Refining a minibinder against excisionase

The starting design is a helical, 80-residue minibinder, and its target is excisionase.

Target sequence: MISFECIPISTYCKNTGENIEAINKRIQRGLCREGVQVLKIDGVKERWIDLSEVFKWARKNNVANYRAESR

Starting design: SNEEKKALIEEAKTSIRSQVEEMISLLSSPKARRKLERVADRLIRKLEAQAGGSIKEIVEAASSIVIKVFAAFWRLLANQ

Backbone model:
């Protein structure tokens, strides 16, 4: 069974071709937060993405997305 | 063995498909759902091509596929 709870941002960017600015913009827009979806681990410079927290965010925003559909 | 590799590939495909279905359920746009389905289907089929590789290569390919599908999902969420 292959699944992830957390992955390093460098691994994410390497596999996807996304740059780190896309993640920084999500934080700036309030679509995710440091300490929740994007983790900074003490003593480690690299940030990590918490996948379970991204899913939690998606569940909370599902109601708002249904409202947008009516347009 | 080849049977072990085939079992590993089938287990990985099942795990990836289960995660993809959860991701799709969290997308409200039919267009976004279809896009993620197509991305996932293409990537999962590439895993079948790994049957000639080592177990390490199969695990690495499956891991890369999970990350790529997740990234497509997250981008679709961010753009809704």
């Amino acid at each position: 069974m292959i699944s992830f709870e957390c992955i390093p941002i460098s691994t994410y960017c390497k596999n996807t071709g996304e740059n780190i600015e896309a993640i920084n913009k999500r934080i700036q827009r309030g679509l995710c937060r440091e300490g929740v979806q994007v983790l900074k681990i003490d003593g480690v410079k690299e940030r990590w993405i918490d996948l379970s927290e991204v899913f939690k965010w998606a569940r909370k925003n599902n109601v708002a997305n249904y409202r947008a559909e009516s347009r | 063995s080849n049977e072990e590799k085939k079992a590993l590939i089938e287990e990985a495909k099942t795990s990836i498909r289960s995660q993809v279905e959860e991701m799709i359920s969290l997308l409200s746009s039919p267009k976004a759902r279809r896009k993620l389905e197509r991305v996932a289907d293409r990537l999962i089929r590439k895993l079948e091509a790994q049957a000639g590789g080592s177990i390490k290569e199969i695990v690495e390919a499956a891991s890369s596929i999970v990350i790529k599908v997740f990234a497509a999902f997250w981008r679709l969420l961010a753009n809704q």

All structures and binding changes here come from computer predictions of each variant's interface, not from measurements.

The binder rests on the target mainly through its first and third helices. The first runs from the target's N-terminus to its Phe55, Ala58 and Arg59. The third crosses target Phe4, Tyr12 and Val54 and reaches Glu18 and Arg29. Each round makes one or more replacements in the reference, meaning the best design so far, and is judged against it.

Round 1. The binder is modified through L77D, and its predicted affinity falls sharply. Binder Leu77, on the third helix, lies against target Trp57 and Ala58. With aspartate there, no reliable bound arrangement emerges, probably because a charge is costly to bury against these nonpolar side chains. Leucine stays.

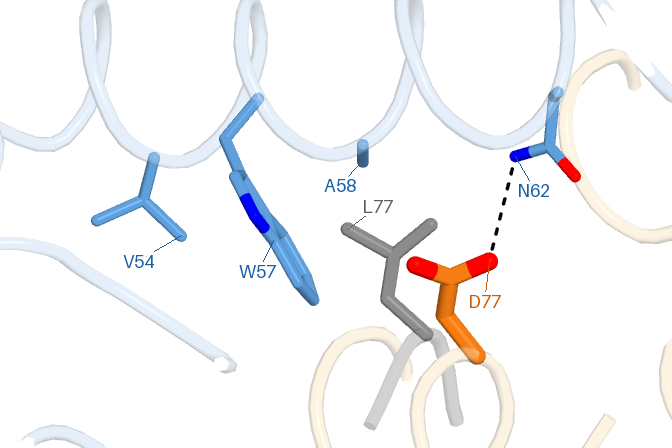
L77D, with the old side chain in gray, the new one in orange, and target Val54, Trp57, Ala58 and Asn62 in blue. These views use one predicted model apiece and draw its polar contacts as dashes; only those that persist from model to model count as bonds in the text.

Round 2. Next comes S28R. Predicted affinity for the target: improved. Binder Ser28, in the loop after the first helix, sits against target Asn65, whereas arginine only brushes Asn62, Asn65 and Tyr66. Its longer reach may suit this polar edge, but such light contacts do not clearly explain the gain. S28R joins the reference.

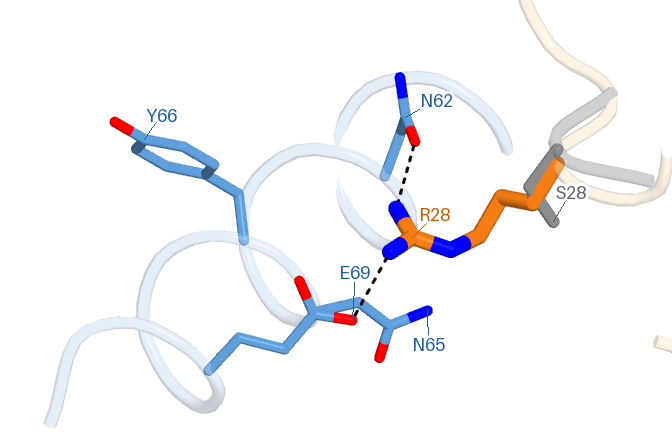
S28R beside target Asn62, Asn65, Tyr66 and Glu69.

Round 3. Put simply, Q19K is predicted to make the binder stick less tightly. Binder Gln19, on the first helix, hydrogen-bonds to the backbone of target Ile2, which lysine hardly reaches. The glutamine amide seems better placed for that bond, and it is kept.

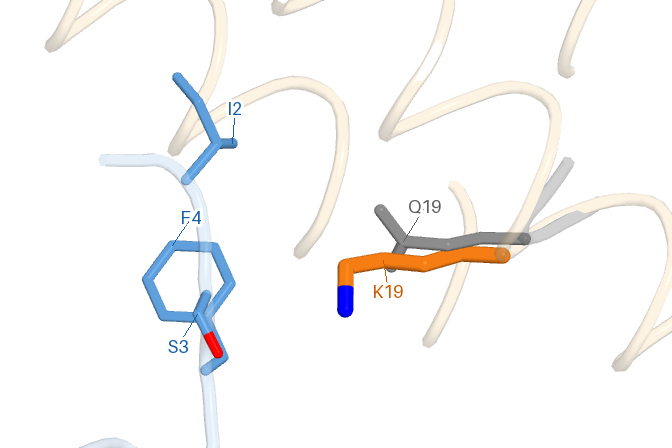
Q19K near target Ile2, Ser3 and Phe4.

Round 4. Here, Q19L/F70L renders the modelled binder far less sticky, with no dependable placement on the target. Leucine cannot make the side-chain hydrogen bond of binder Gln19, and it is smaller than Phe70, which nestles from the third helix among target Tyr12, Leu51, Val54 and Phe55. Either loss could contribute, and neither replacement is kept.

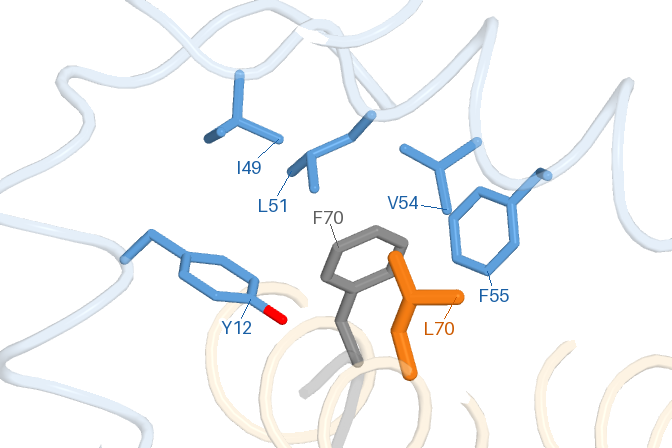
F70L among target Tyr12, Ile49, Leu51, Val54 and Phe55.

Round 5. With L26W, the binder's computed affinity drops steeply. Binder Leu26, late in the first helix, fits against target Phe55, Ala58 and Arg59. The tryptophan variant finds no convincing fit, suggesting that its double ring is too bulky here despite being hydrophobic. The reference keeps leucine.

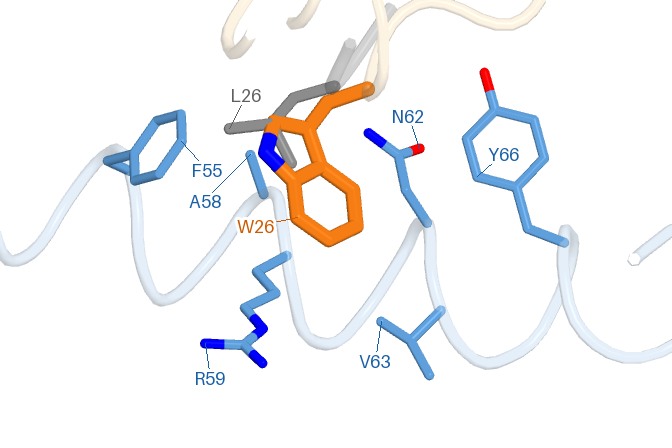
L26W with target Phe55, Ala58, Arg59 and their neighbours.

Round 6. The replacements are A12F/V66Y. Predicted affinity: higher. On the first helix, binder Ala12 has no lasting target contact, while phenylalanine reaches target Ile2. On the third, Tyr66 rests on target Phe4, as valine did. Binder Ile16 now also meets Ile2, and Ser15 regains a hydrogen bond to its backbone. The larger rings may help hold the target's N-terminal stretch, though their contributions cannot be separated here. Both are carried forward.

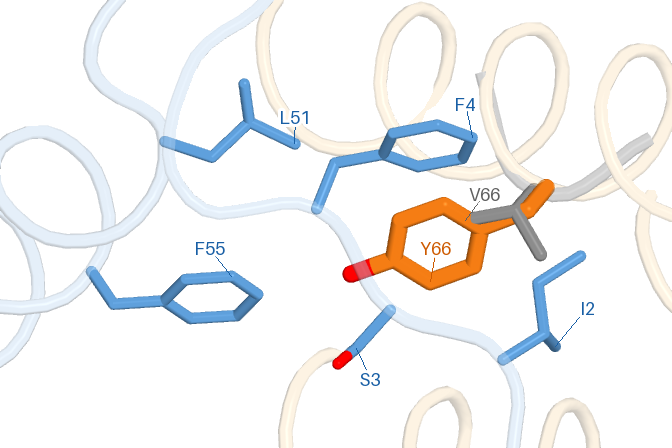
V66Y near target Ile2, Ser3, Phe4, Leu51 and Phe55.

Round 7. In short, Q19L/Q50M is expected to loosen the binder's hold. Binder position 19 trades its hydrogen bond to target Ile2 for nonpolar contact with Phe55, and binder Tyr66 picks up Ile2. Position 50, on the second helix, has no consistent target contact before or after. The lost bond is the likelier cause, as in round 3, although Q50M cannot be excluded. Both are dropped.

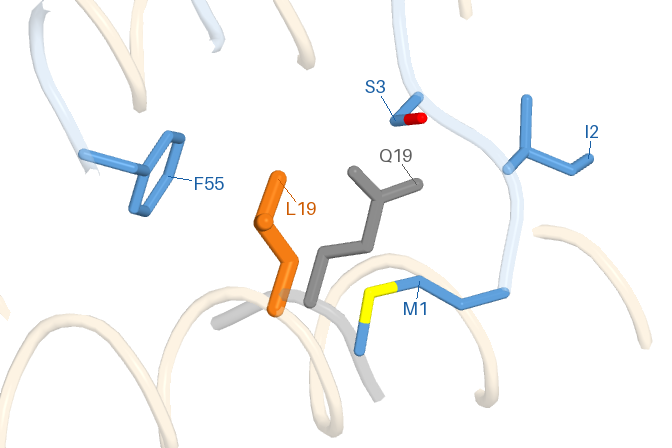
Q19L beside target Met1, Ile2, Ser3 and Phe55.

Round 8. This time, K68L/F70Y leaves the binder much less sticky in the prediction, and its placement becomes uncertain. On the third helix, binder Lys68 lies against target Asn15, a polar neighbour that may suit leucine poorly. Tyrosine, meanwhile, would push a hydroxyl into the largely nonpolar surroundings of Phe70. Either could be responsible, and the reference stands.

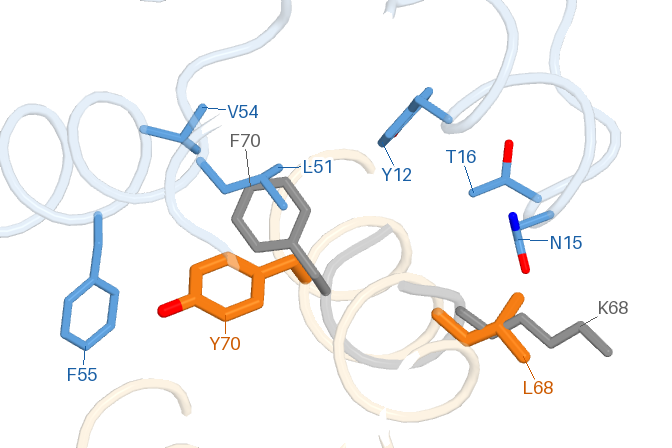
K68L/F70Y with target Tyr12, Asn15, Thr16, Leu51, Val54 and Phe55.

Round 9. The binder is altered through S15Y/R75G, and its predicted affinity falls a long way. Binder Ser15 touches target Met1 and hydrogen-bonds to the Ile2 backbone; tyrosine merely leans on Ile2, while binder Ile16 and Gln19 lose their links to it. On the third helix, glycine gives up the salt bridge from Arg75 to target Glu18 and only grazes Arg26. With two sites disturbed, neither replacement can be singled out, and both are discarded.

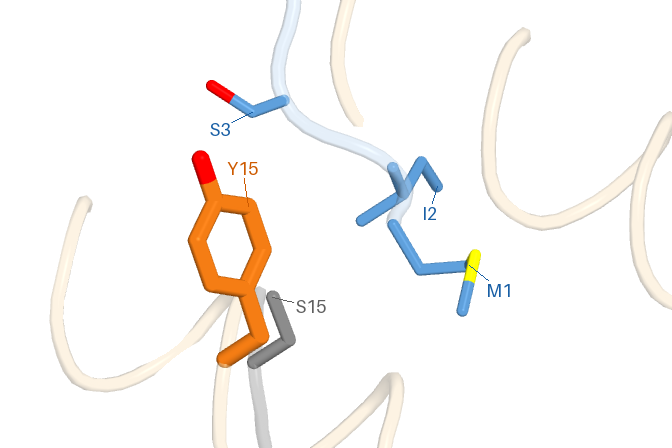
S15Y beside target Met1, Ile2 and Ser3.

Round 10. Next is S63M. Predicted affinity: about the same. Binder Ser63, on the third helix, touches target Phe4, and methionine reaches both Phe4 and Ile2. The added contact brings no clear benefit, perhaps because holding a flexible side chain still has its own cost. Serine remains.

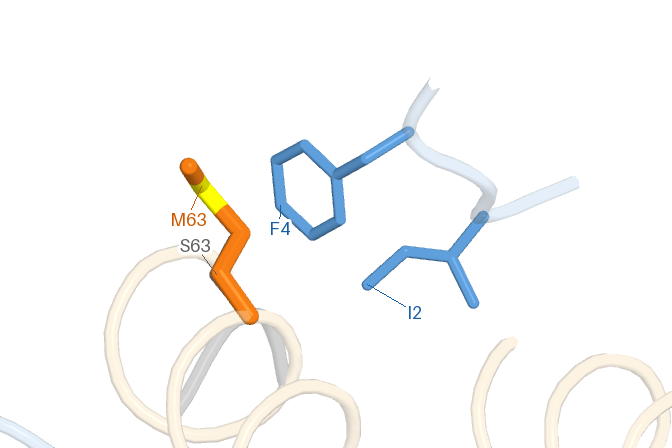
S63M next to target Ile2 and Phe4.

Round 11. Simply put, Y66P is predicted to make the binder cling less tightly. Proline loses the contact of binder Tyr66 with target Phe4, and binder Phe12, Ser15 and Ile16 lose their interactions with Ile2. New contacts elsewhere with target Met1, Ile2 and Thr16 do not compensate. Proline lacks a backbone amide hydrogen, so it may distort the helix as well as remove the ring. Tyrosine stays.

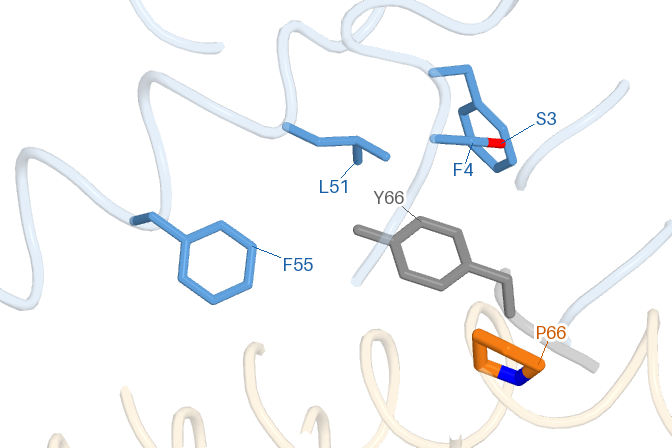
Y66P near target Ser3, Phe4, Leu51 and Phe55.

Round 12. In this round, W74E renders the modelled binder far less sticky. Binder Trp74, on the third helix, spans target Tyr12, Arg26, Cys32, Ile49 and Val54. The glutamate variant has no trustworthy bound position. A small, charged group presumably cannot replace the broad ring in this mostly hydrophobic pocket, even with an arginine nearby. Tryptophan is retained.

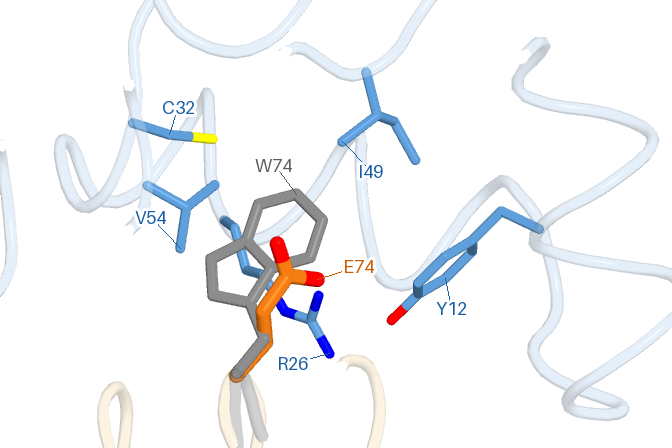
W74E laid onto the earlier design's pose, with target Tyr12, Arg26, Cys32, Ile49 and Val54.

Round 13. The binder receives F73Y, and its computed affinity plunges. Binder Phe73, also on the third helix, lies against target Phe55. Tyrosine adds only a hydroxyl, yet the complex can no longer be placed reliably, possibly because that group lacks room or a hydrogen-bond partner. The reference is unchanged.

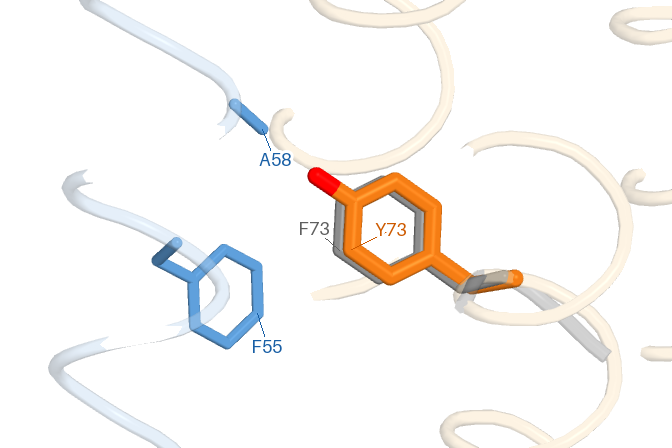
F73Y beside target Phe55 and Ala58.

Round 14. The replacement is A71G. Predicted affinity: improved. Binder Ala71, on the third helix, presses on target Tyr12 and Thr16, while glycine only skims these and Glu18. Removing the methyl group may let neighbouring side chains settle better, but glycine usually destabilizes helices, and the contacts alone do not explain the result. A71G enters the reference.

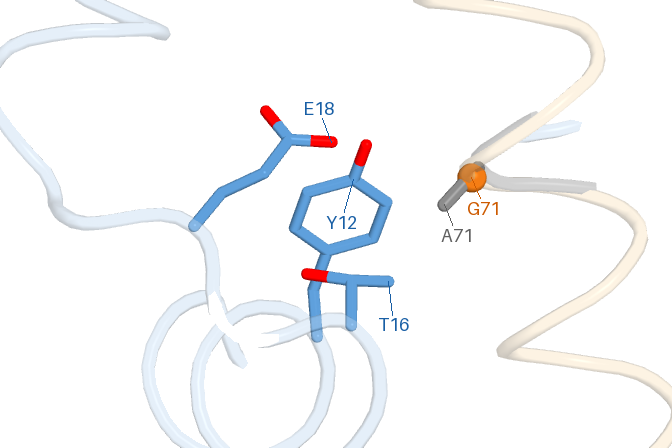
A71G facing target Tyr12, Thr16 and Glu18.

Round 15. Put simply, F12N is expected to leave the binder sticking much as before. Binder Phe12 rests on target Ile2, which asparagine scarcely touches. The ring thus appears dispensable in this reference, hinting, without proving, that V66Y matters more in round 6. With no gain, Phe12 stays.

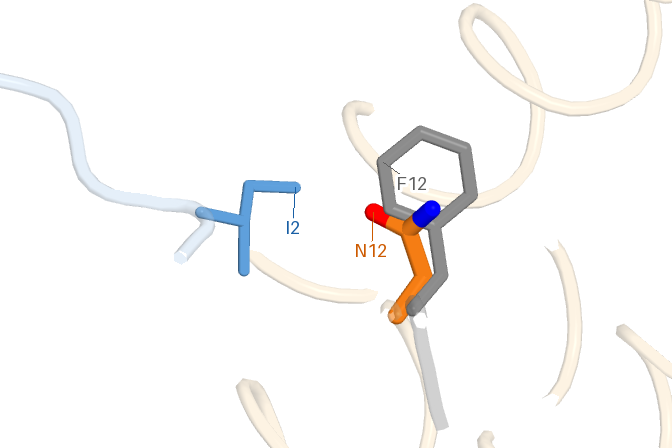
F12N next to target Ile2.

Round 16. Here, I67H makes the binder much less sticky in the prediction. Binder Ile67, on the third helix, sits among target Phe4, Ile7, Tyr12 and Asn15. Histidine keeps Ile7 and Asn15, even hydrogen-bonding to the latter, but loses both aromatic partners. Binder Gln19 and Ser64 lose their hydrogen bonds and Ser63 leaves target Phe4, although Glu22 gains contact with target Phe55. The polar ring probably fits poorly and shifts the wider interface. Isoleucine is kept.

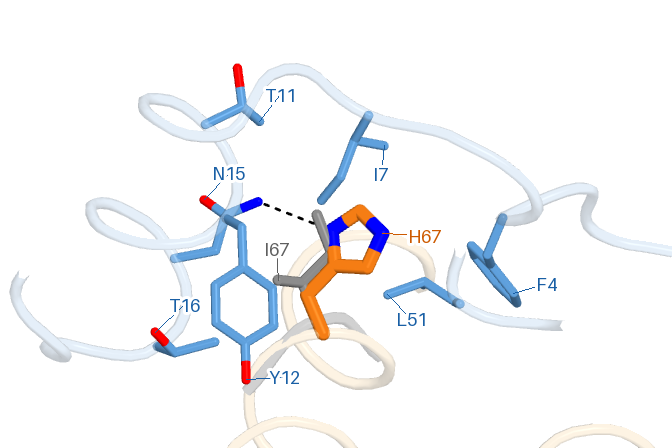
I67H among target Phe4, Ile7, Tyr12, Asn15 and their neighbours.

The best design overall carries A12F/S28R/V66Y/A71G. It is predicted to bind far better than the starting design, with a confidently modelled interface.

Final sequence: SNEEKKALIEEFKTSIRSQVEEMISLLRSPKARRKLERVADRLIRKLEAQAGGSIKEIVEAASSIYIKVFGAFWRLLANQ

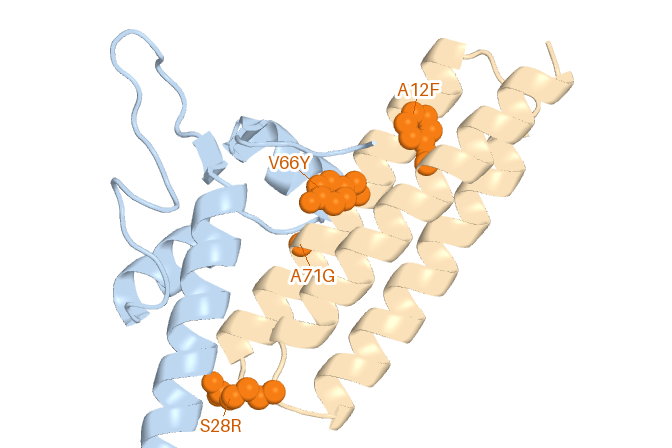
The whole final complex, with the target in pale blue, the binder in pale orange and the side chains that differ from the start as orange spheres.

For this target, the predictions favor a closely fitted hydrophobic core. On the binder, that means aliphatic side chains at Leu26, Ile67 and Leu77, a broad ring at Trp74, and plain phenyl rings at Phe73 and probably Phe70, which is varied only alongside other replacements. Around the core, they favor Gln19 for its hydrogen bond to the target backbone and, less certainly, Ser15 for a similar bond and Arg75 for its salt bridge. They also favor arginine at binder position 28, glycine at 71 and probably tyrosine at 66, while positions 12 and 63 tolerate the alternatives tried. They argue against charged or polar groups in the core, much greater bulk at position 26, and proline within the third helix.